# Redesigning a minibinder against a CHRD domain-containing protein

The target was a CHRD domain-containing protein from a Deltaproteobacteria bacterium.

Target sequence: MARPWLGFLFALAACGDDAATATPDAAQPIPDAPAGLSTTCDGACKTTSITAAMAMTRTLDHGIYGVNRTPAGTLHIEVHKGGAAGCPTMTSPTPDYSLVLGAMPIPTSTAKSSSAGNLLDFKGDLLGGPLGKMATTVMLTPVAYKDGDFIALDIDLAFSPGTATGHIHAVHCASLDDP

Starting binder: MDEKKLDEVVDLIFEEENKHSQDLLLKFVYEENFGEPPEDVIKFVEAFEEKQKEVDNEEELKEVLKELLEEFKE

A model of the two together, with the target as the first chain:
Amino acid sequence: MARPWLGFLFALAACGDDAATATPDAAQPIPDAPAGLSTTCDGACKTTSITAAMAMTRTLDHGIYGVNRTPAGTLHIEVHKGGAAGCPTMTSPTPDYSLVLGAMPIPTSTAKSSSAGNLLDFKGDLLGGPLGKMATTVMLTPVAYKDGDFIALDIDLAFSPGTATGHIHAVHCASLDDP
Amino acid sequence: MDEKKLDEVVDLIFEEENKHSQDLLLKFVYEENFGEPPEDVIKFVEAFEEKQKEVDNEEELKEVLKELLEEFKE
């Protein structure tokens, strides 16, 4: 099956801001490069709270992620309400709502990035009829990342009927990794 | 499940590349149609994955899903 998601990946990766100032040519000091990405997340950083403001307003509070193989170097992030408390299994409850961020580049700094974004309304009382809506803009601001452990980020997504905004702390779930 | 909702779900499944996100959509389809015990949802998802191997387009995917819904109705 062909997937349109791959096109977004190339554009997002090209927009990344990595240590372009790593090799200064002047004898005088230059400003420090942008700060690298933290590997720790404490306090409010560990609390997922996404406000989905659509036909109704709902809060999503459980973040999980997996590592993609295709495309390599990207993450699959899901934020739920009403599903499993930890890593889901096939017998876990179906969540009321899910926000899916497909193929986010693994961050190396706090530089903003993007991904695909899709909001799913399994309960049927968020989107005003449709089961799902794709975001028209996706802005992801990395806060912290530790491979195999978690990703923390702030998000600002626009949809035609509304927005999804807030903070994600997503724990790694091996069941979400590409096989 | 009405035909419009089925069309929406088929579109979402067809575009979804992540297995877990696809499994969420399949579980939703199962629960909306049957509300059955968890072990039957596992069989449904596994049967879909096997039939999906030969699917090349969205119309074929829709037919696979309809076939499974009829099969599990029994």

All structures and effects on binding described here were computed rather than measured.

## E8A/F28Y

Swapping E8A and F28Y into the starting binder, which served as the first reference, gave a predicted loss in binding. In the binder's first helix, E8 had rested against target P130 and L131 and hydrogen-bonded to the L131 backbone. Alanine only grazed L131. In the second helix, Y28 kept the phenylalanine's contacts with target F122 and L131, so the shortened side chain at position 8 was the likelier cause.

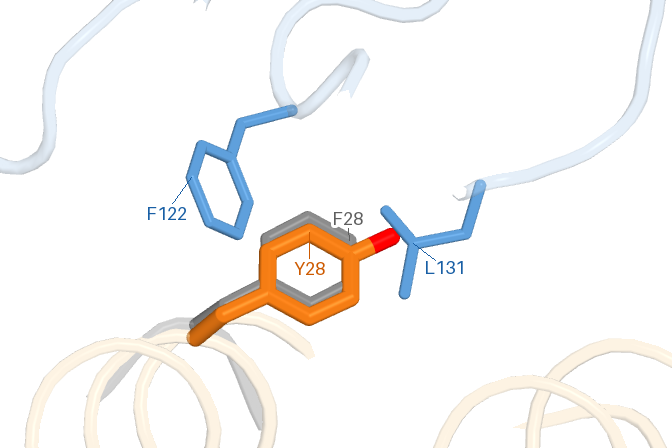
F28Y beside target F122 and L131, with the old side chain in gray, the new one in orange and target residues in blue. Dashes in these pictures mark polar contacts in a single prediction; some don't hold up in repeat predictions, and the text doesn't count them.

## N18H/F28L

The N18H/F28L mutant was predicted to impair binding. In the loop before the binder's second helix, H18 preserved the asparagine's hydrogen bonds to target H76 and the L176 backbone, and also leaned against L176. L28 still reached target F122 and L131, but binder L25 lost contact with F122. Small gains elsewhere did not compensate, perhaps because leucine covered this hydrophobic patch less well than an aromatic ring.

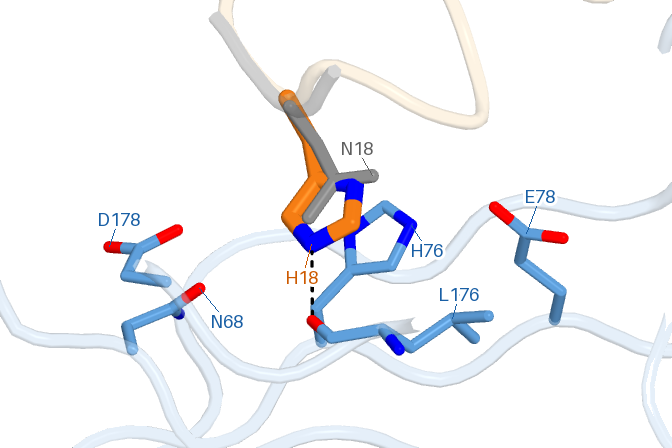
N18H with target H76, E78 and L176.

## H20S/F28A

A predicted loss also followed H20S/F28A. Near the start of the binder's second helix, serine retained the histidine's links to target E78 and L176 but no longer reached P88. A28 touched target F122 alone, giving up L131, and binder S21 lost its hydrogen bond to E78. Both swaps removed a ring from the interface, and either could have been responsible.

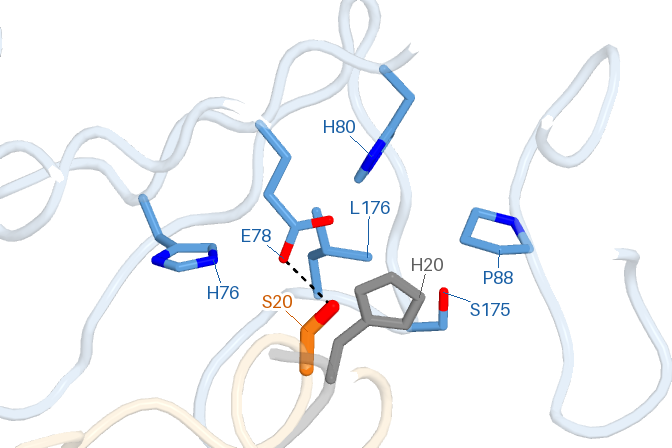
H20S with target E78, P88 and L176.

## D23M/L24F

D23M/L24F, in the binder's second helix, produced a large predicted loss. M23 added target T89 to the aspartate's contact with M90. L24 had sat against target P95, whereas F24 also met H80, P88 and F122. A longer list of neighbors did not mean a better fit: the ring may have been too bulky for this space, although the contacts alone did not explain the result.

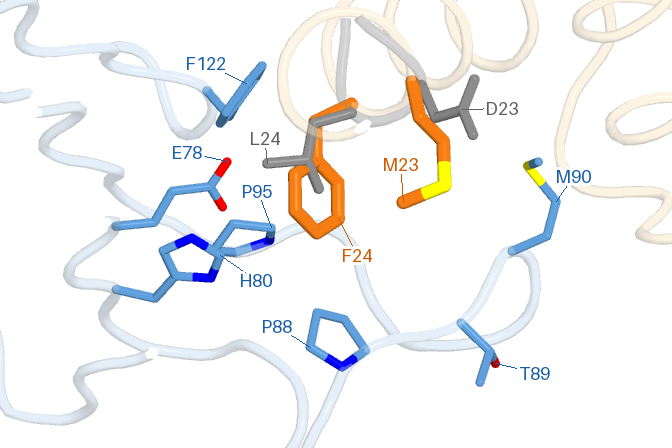
D23M and L24F among target H80, P88, T89, M90, P95 and F122.

## E8I/F14Q

With E8I/F14Q, binding was predicted to fall sharply. I8 only brushed target P130, L131 and G132, and its hydrocarbon side chain could not replace the glutamate's hydrogen bond. Binder position 14 had no lasting target contact as either residue, but removing its phenylalanine might have loosened the binder's own fold. A new hydrogen bond from binder E16 to target N118 did not offset these changes.

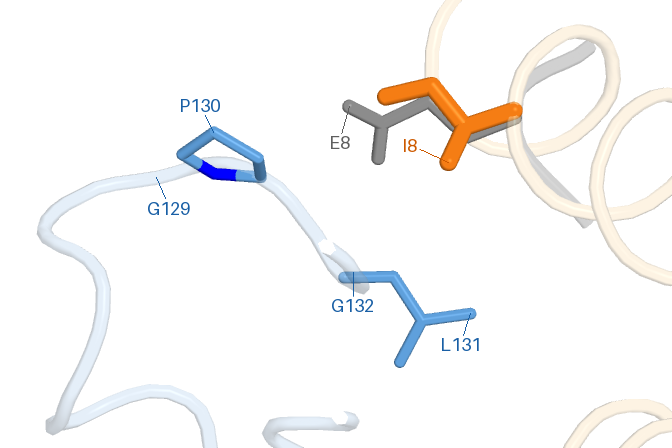
E8I beside target P130, L131 and G132.

## E15Q/F28E

The pair E15Q/F28E was predicted to weaken binding. Q15, in the binder's first helix, made only a glancing contact with target M134, where the glutamate had made no steady one. E28 kept target F122 but lost L131, and binder L25 also came away from F122. A negative charge probably suited this nonpolar patch poorly.

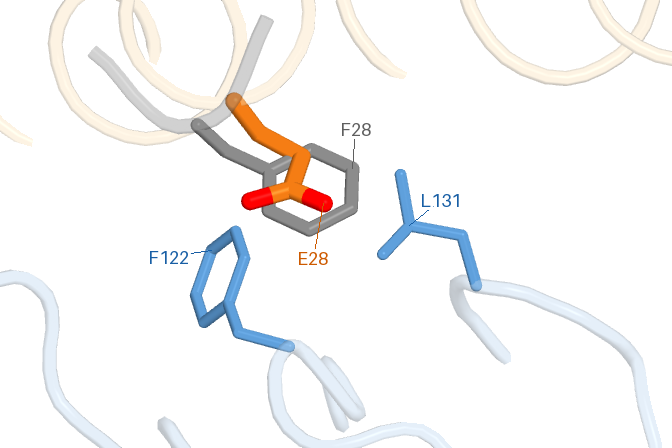
F28E beside target F122 and L131.

## K5I/E8V

K5I/E8V brought a predicted loss, leaving the starting binder as the reference. K5 had donated a hydrogen bond to the backbone of target G129, while isoleucine found no steady partner. V8 kept target P130 but lost both the packing and the hydrogen bond at L131. This part of the first helix appeared to need long side chains with polar tips that could reach the target's exposed backbone.

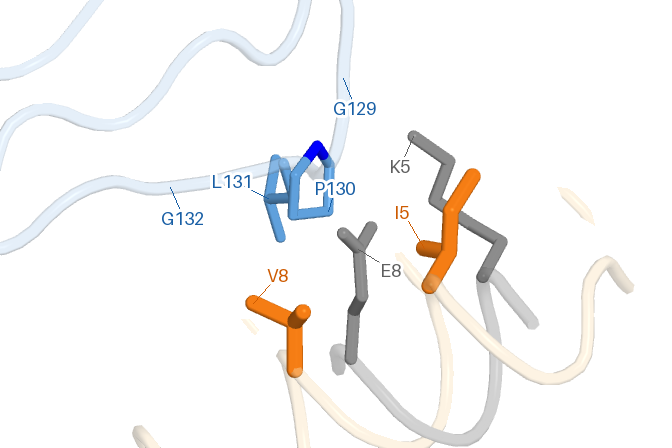
K5I and E8V alongside target G129, P130 and L131.

## E15D/E17W

Predicted binding was essentially unchanged by E15D/E17W, and the mutant was not kept. Binder position 15 remained out of steady contact. In the following loop, tryptophan exchanged the glutamate's faint contact with target T70 for equally faint ones with G102 and A103. Binder H20 settled against target E78, but the large new ring apparently found no pocket to fill.

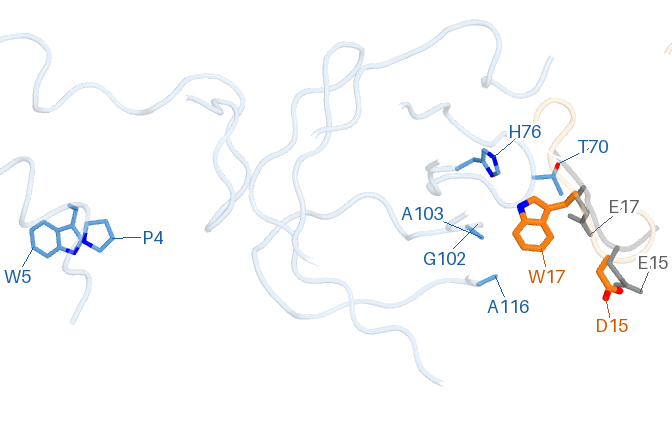
E15D and E17W with target residues including T70, G102 and A103.

## S21V/F28Y

S21V/F28Y gave a predicted gain and became the new reference. In the binder's second helix, S21 had hydrogen-bonded to target H76 and E78. Valine gave up those bonds and nestled against target V100. Y28 maintained the ring contacts with target F122 and L131. Elsewhere, binder E8 gained a hydrogen bond to the target G132 backbone and H20 pressed against E78, while L25 drew back from F122.

Burying a polar group costs its interactions with water, so a snug hydrophobic contact can be worth more than hydrogen bonds. That made valine a plausible source of the gain, especially since F28Y had also appeared in a losing mutant, but neither swap was tested alone.

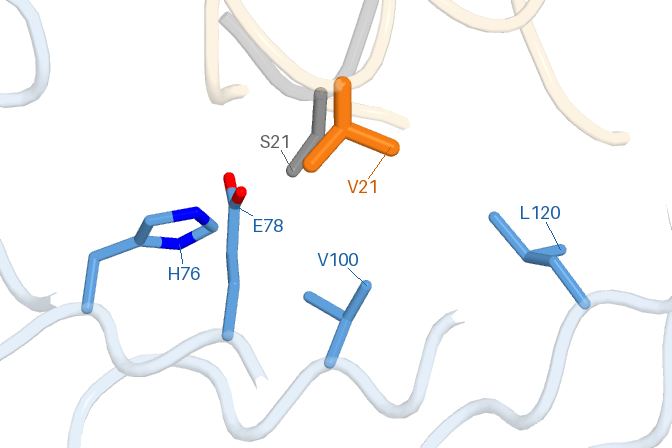
S21V among target H76, E78, V100 and L120.

## K27R/I42A

Against the new reference, K27R/I42A made no appreciable predicted difference and was set aside. Arginine preserved the lysine's hydrogen bonds to the backbone of target M90 and S92, though not its packing against M90. In the binder's third helix, A42 only skimmed M90, which isoleucine had contacted firmly, and binder D23 lost that contact too. Some thinning of the cover around M90 seemed tolerable.

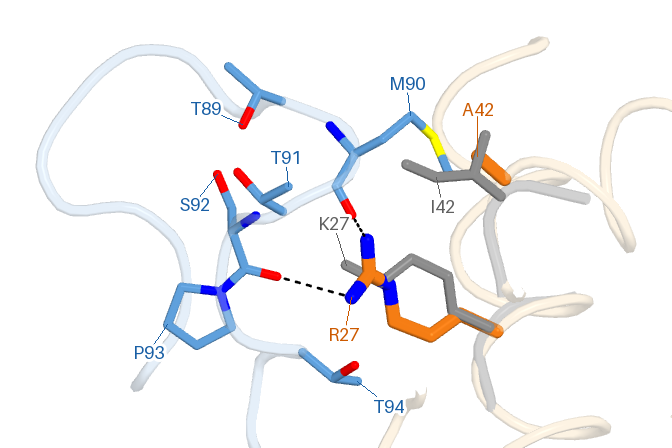
K27R and I42A around target M90, T91 and S92.

## L24F/L25W

Enlarging two second-helix residues with L24F/L25W was predicted to impair binding. F24 added target H80 and P88 to the leucine's contacts with P95 and F122. W25 lay against target L120, F122 and L131, where leucine had made only light contact. However, binder H20 lost target P88, and E8 lost its bond to the G132 backbone. The extra bulk may have displaced these neighbors, consistent with the earlier predicted loss involving F24.

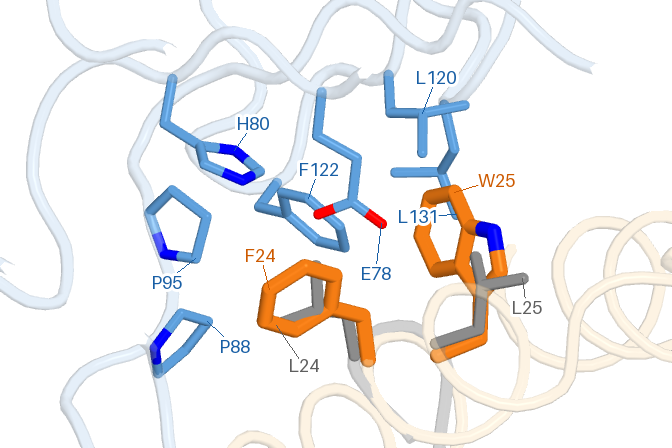
L24F and L25W among target H80, P88, P95, L120, F122 and L131.

## K27E/Y28W

The K27E/Y28W mutant was predicted to bind about as well as the reference, which stayed in place. Glutamate could not donate the lysine's hydrogen bonds to the target M90 and S92 backbone, and binder D23 also lost M90. W28 kept target F122 and L131 and added a hydrogen bond to the F122 backbone, while binder V9 made contact with L131. A benefit at position 28 may have balanced a cost at 27, or both may have mattered little.

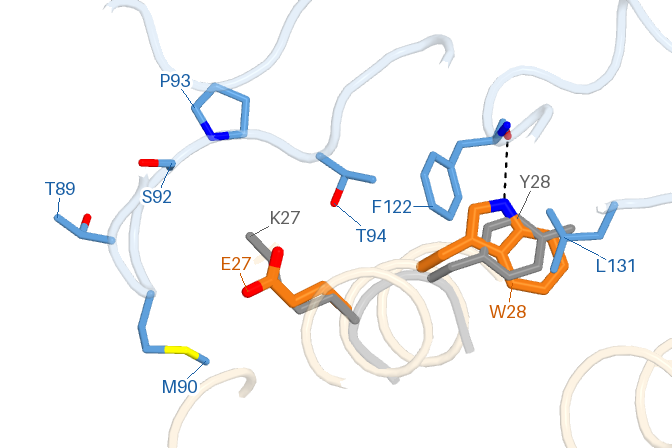
K27E and Y28W with target M90, S92, T94, F122 and L131.

## Y28K/I42M

Y28K/I42M led to a predicted loss. K28 touched target F122 and hydrogen-bonded to its backbone but left L131. M42 retained the isoleucine's contact with target M90, although binder K27 lost its own packing there and K5 lost its bond to target G129. Since tryptophan had formed a similar backbone bond without a predicted loss, the missing aromatic surface was the more likely problem.

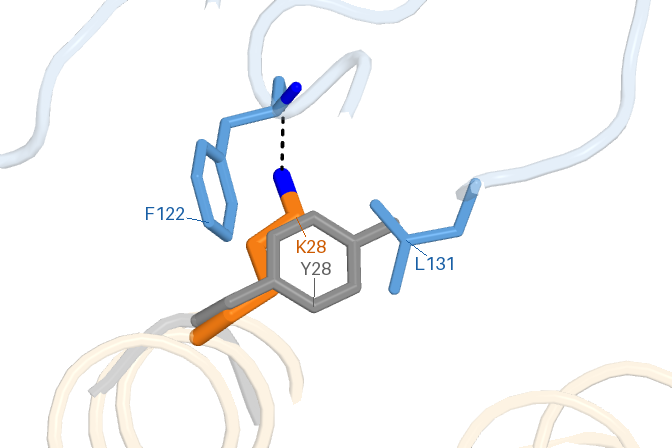
Y28K beside target F122 and L131.

## E15G/P38G

E15G/P38G was predicted to improve binding, and both swaps were carried into the reference. Binder position 15 had no steady target contact before or after. P38, in the loop before the third helix, had lightly touched target T91, and glycine did not. Binder E8 also lost its bond to the target G132 backbone. The contacts did not explain the gain, though glycine's flexibility might have let the helices settle more comfortably.

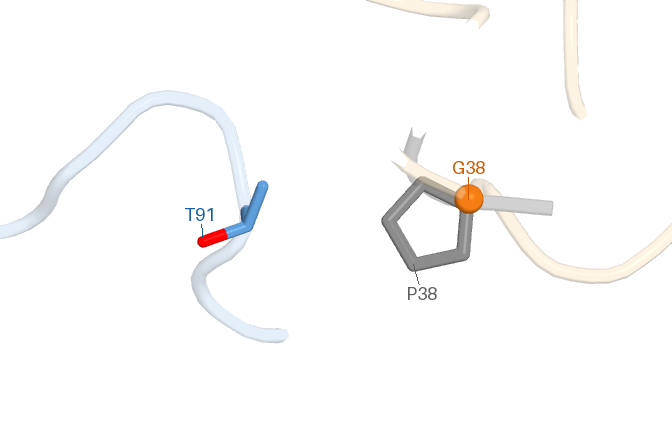
P38G near target T91.

## E16A/P37L

Neither a gain nor a loss was predicted for E16A/P37L, so these loop swaps were dropped. Binder position 16 stayed clear of the target. Unlike the proline, L37 reached target T91 through T94, but only fleetingly. Binder L12 regained contact with target L120, and N18 its bond to the L176 backbone. The leucine was probably too peripheral to bury much surface.

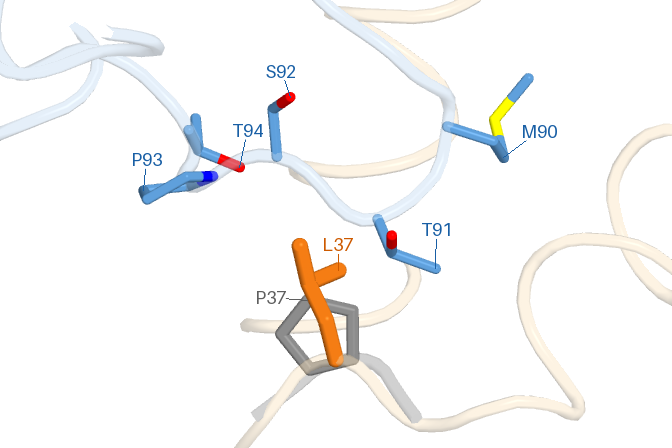
P37L beside target T91, S92, P93 and T94.

## N18H/E46N

N18H/E46N left predicted binding about level and was not adopted. H18 kept the asparagine's hydrogen bond and packing with target H76, and added both kinds of contact at L176. Binder position 46, in the third helix, had no steady target partner either way. Histidine thus appeared acceptable at position 18, which pointed toward F28L as the cause of the earlier N18H/F28L loss, albeit in a different background.

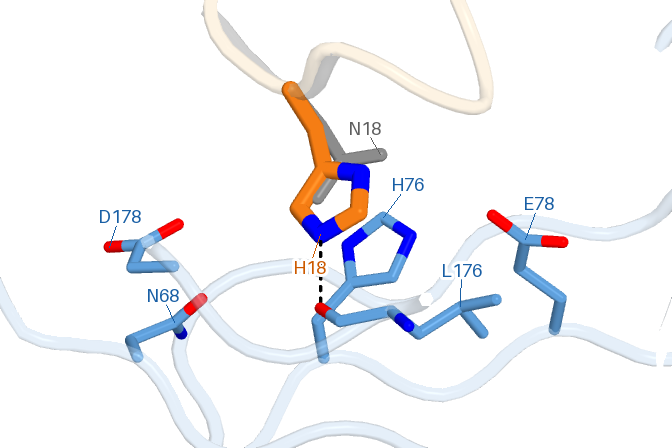
N18H near target H76 and L176.

## L6F/F48M

For L6F/F48M, the prediction was again little change, and the reference stood. Neither position, in the binder's first and third helices respectively, made steady target contact before or after. Binder V9 came up against target L131, but these conservative hydrophobic swaps otherwise seemed to leave the binding face alone.

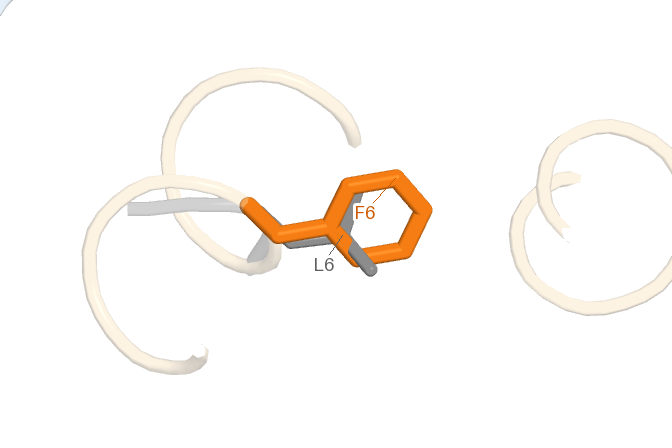
L6F, with no target residue close enough to be drawn.

## The final design

The best design carried E15G/S21V/F28Y/P38G. It showed a large predicted gain over the starting binder, and its interface was modelled with confidence.

Final binder: MDEKKLDEVVDLIFGEENKHVQDLLLKYVYEENFGEPGEDVIKFVEAFEEKQKEVDNEEELKEVLKELLEEFKE

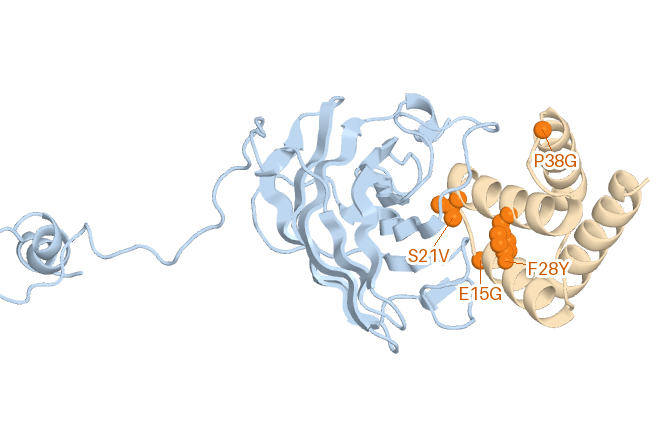
The final complex, with the target in pale blue, the binder in pale orange and side chains that differ from the start as orange spheres.

## What the predictions favored for this target

The binder's second helix carried most of the interface. The predictions favored an aromatic residue at binder position 28 against target F122 and L131, with tyrosine retained and tryptophan tolerated. They also favored valine at 21 against target V100 and leucine at 24 against P95 and F122. Binder H20 engaged target E78, P88 and L176, while asparagine or histidine at 18 suited target H76.

In the first helix, the predictions favored keeping K5 and E8 to hydrogen-bond with the target backbone at G129 and L131, with L12 covering L131. Binder D23, K27, V41, I42 and V45 surrounded target M90, and E31 bonded to T94, though positions 27 and 42 tolerated some change. Glycines at 15 and 38 were favored as a pair, without an evident reason.

The swaps to avoid were those found in mutants with predicted losses: small, aliphatic or charged residues at binder position 28, nonpolar ones at 5 and 8, and extra bulk at 24 and its neighbors. Because every swap came with a partner, these preferences remained inferences. Overall, the predictions favored well-fitted hydrophobic side chains flanked by polar anchors, and simply adding contacts was not enough.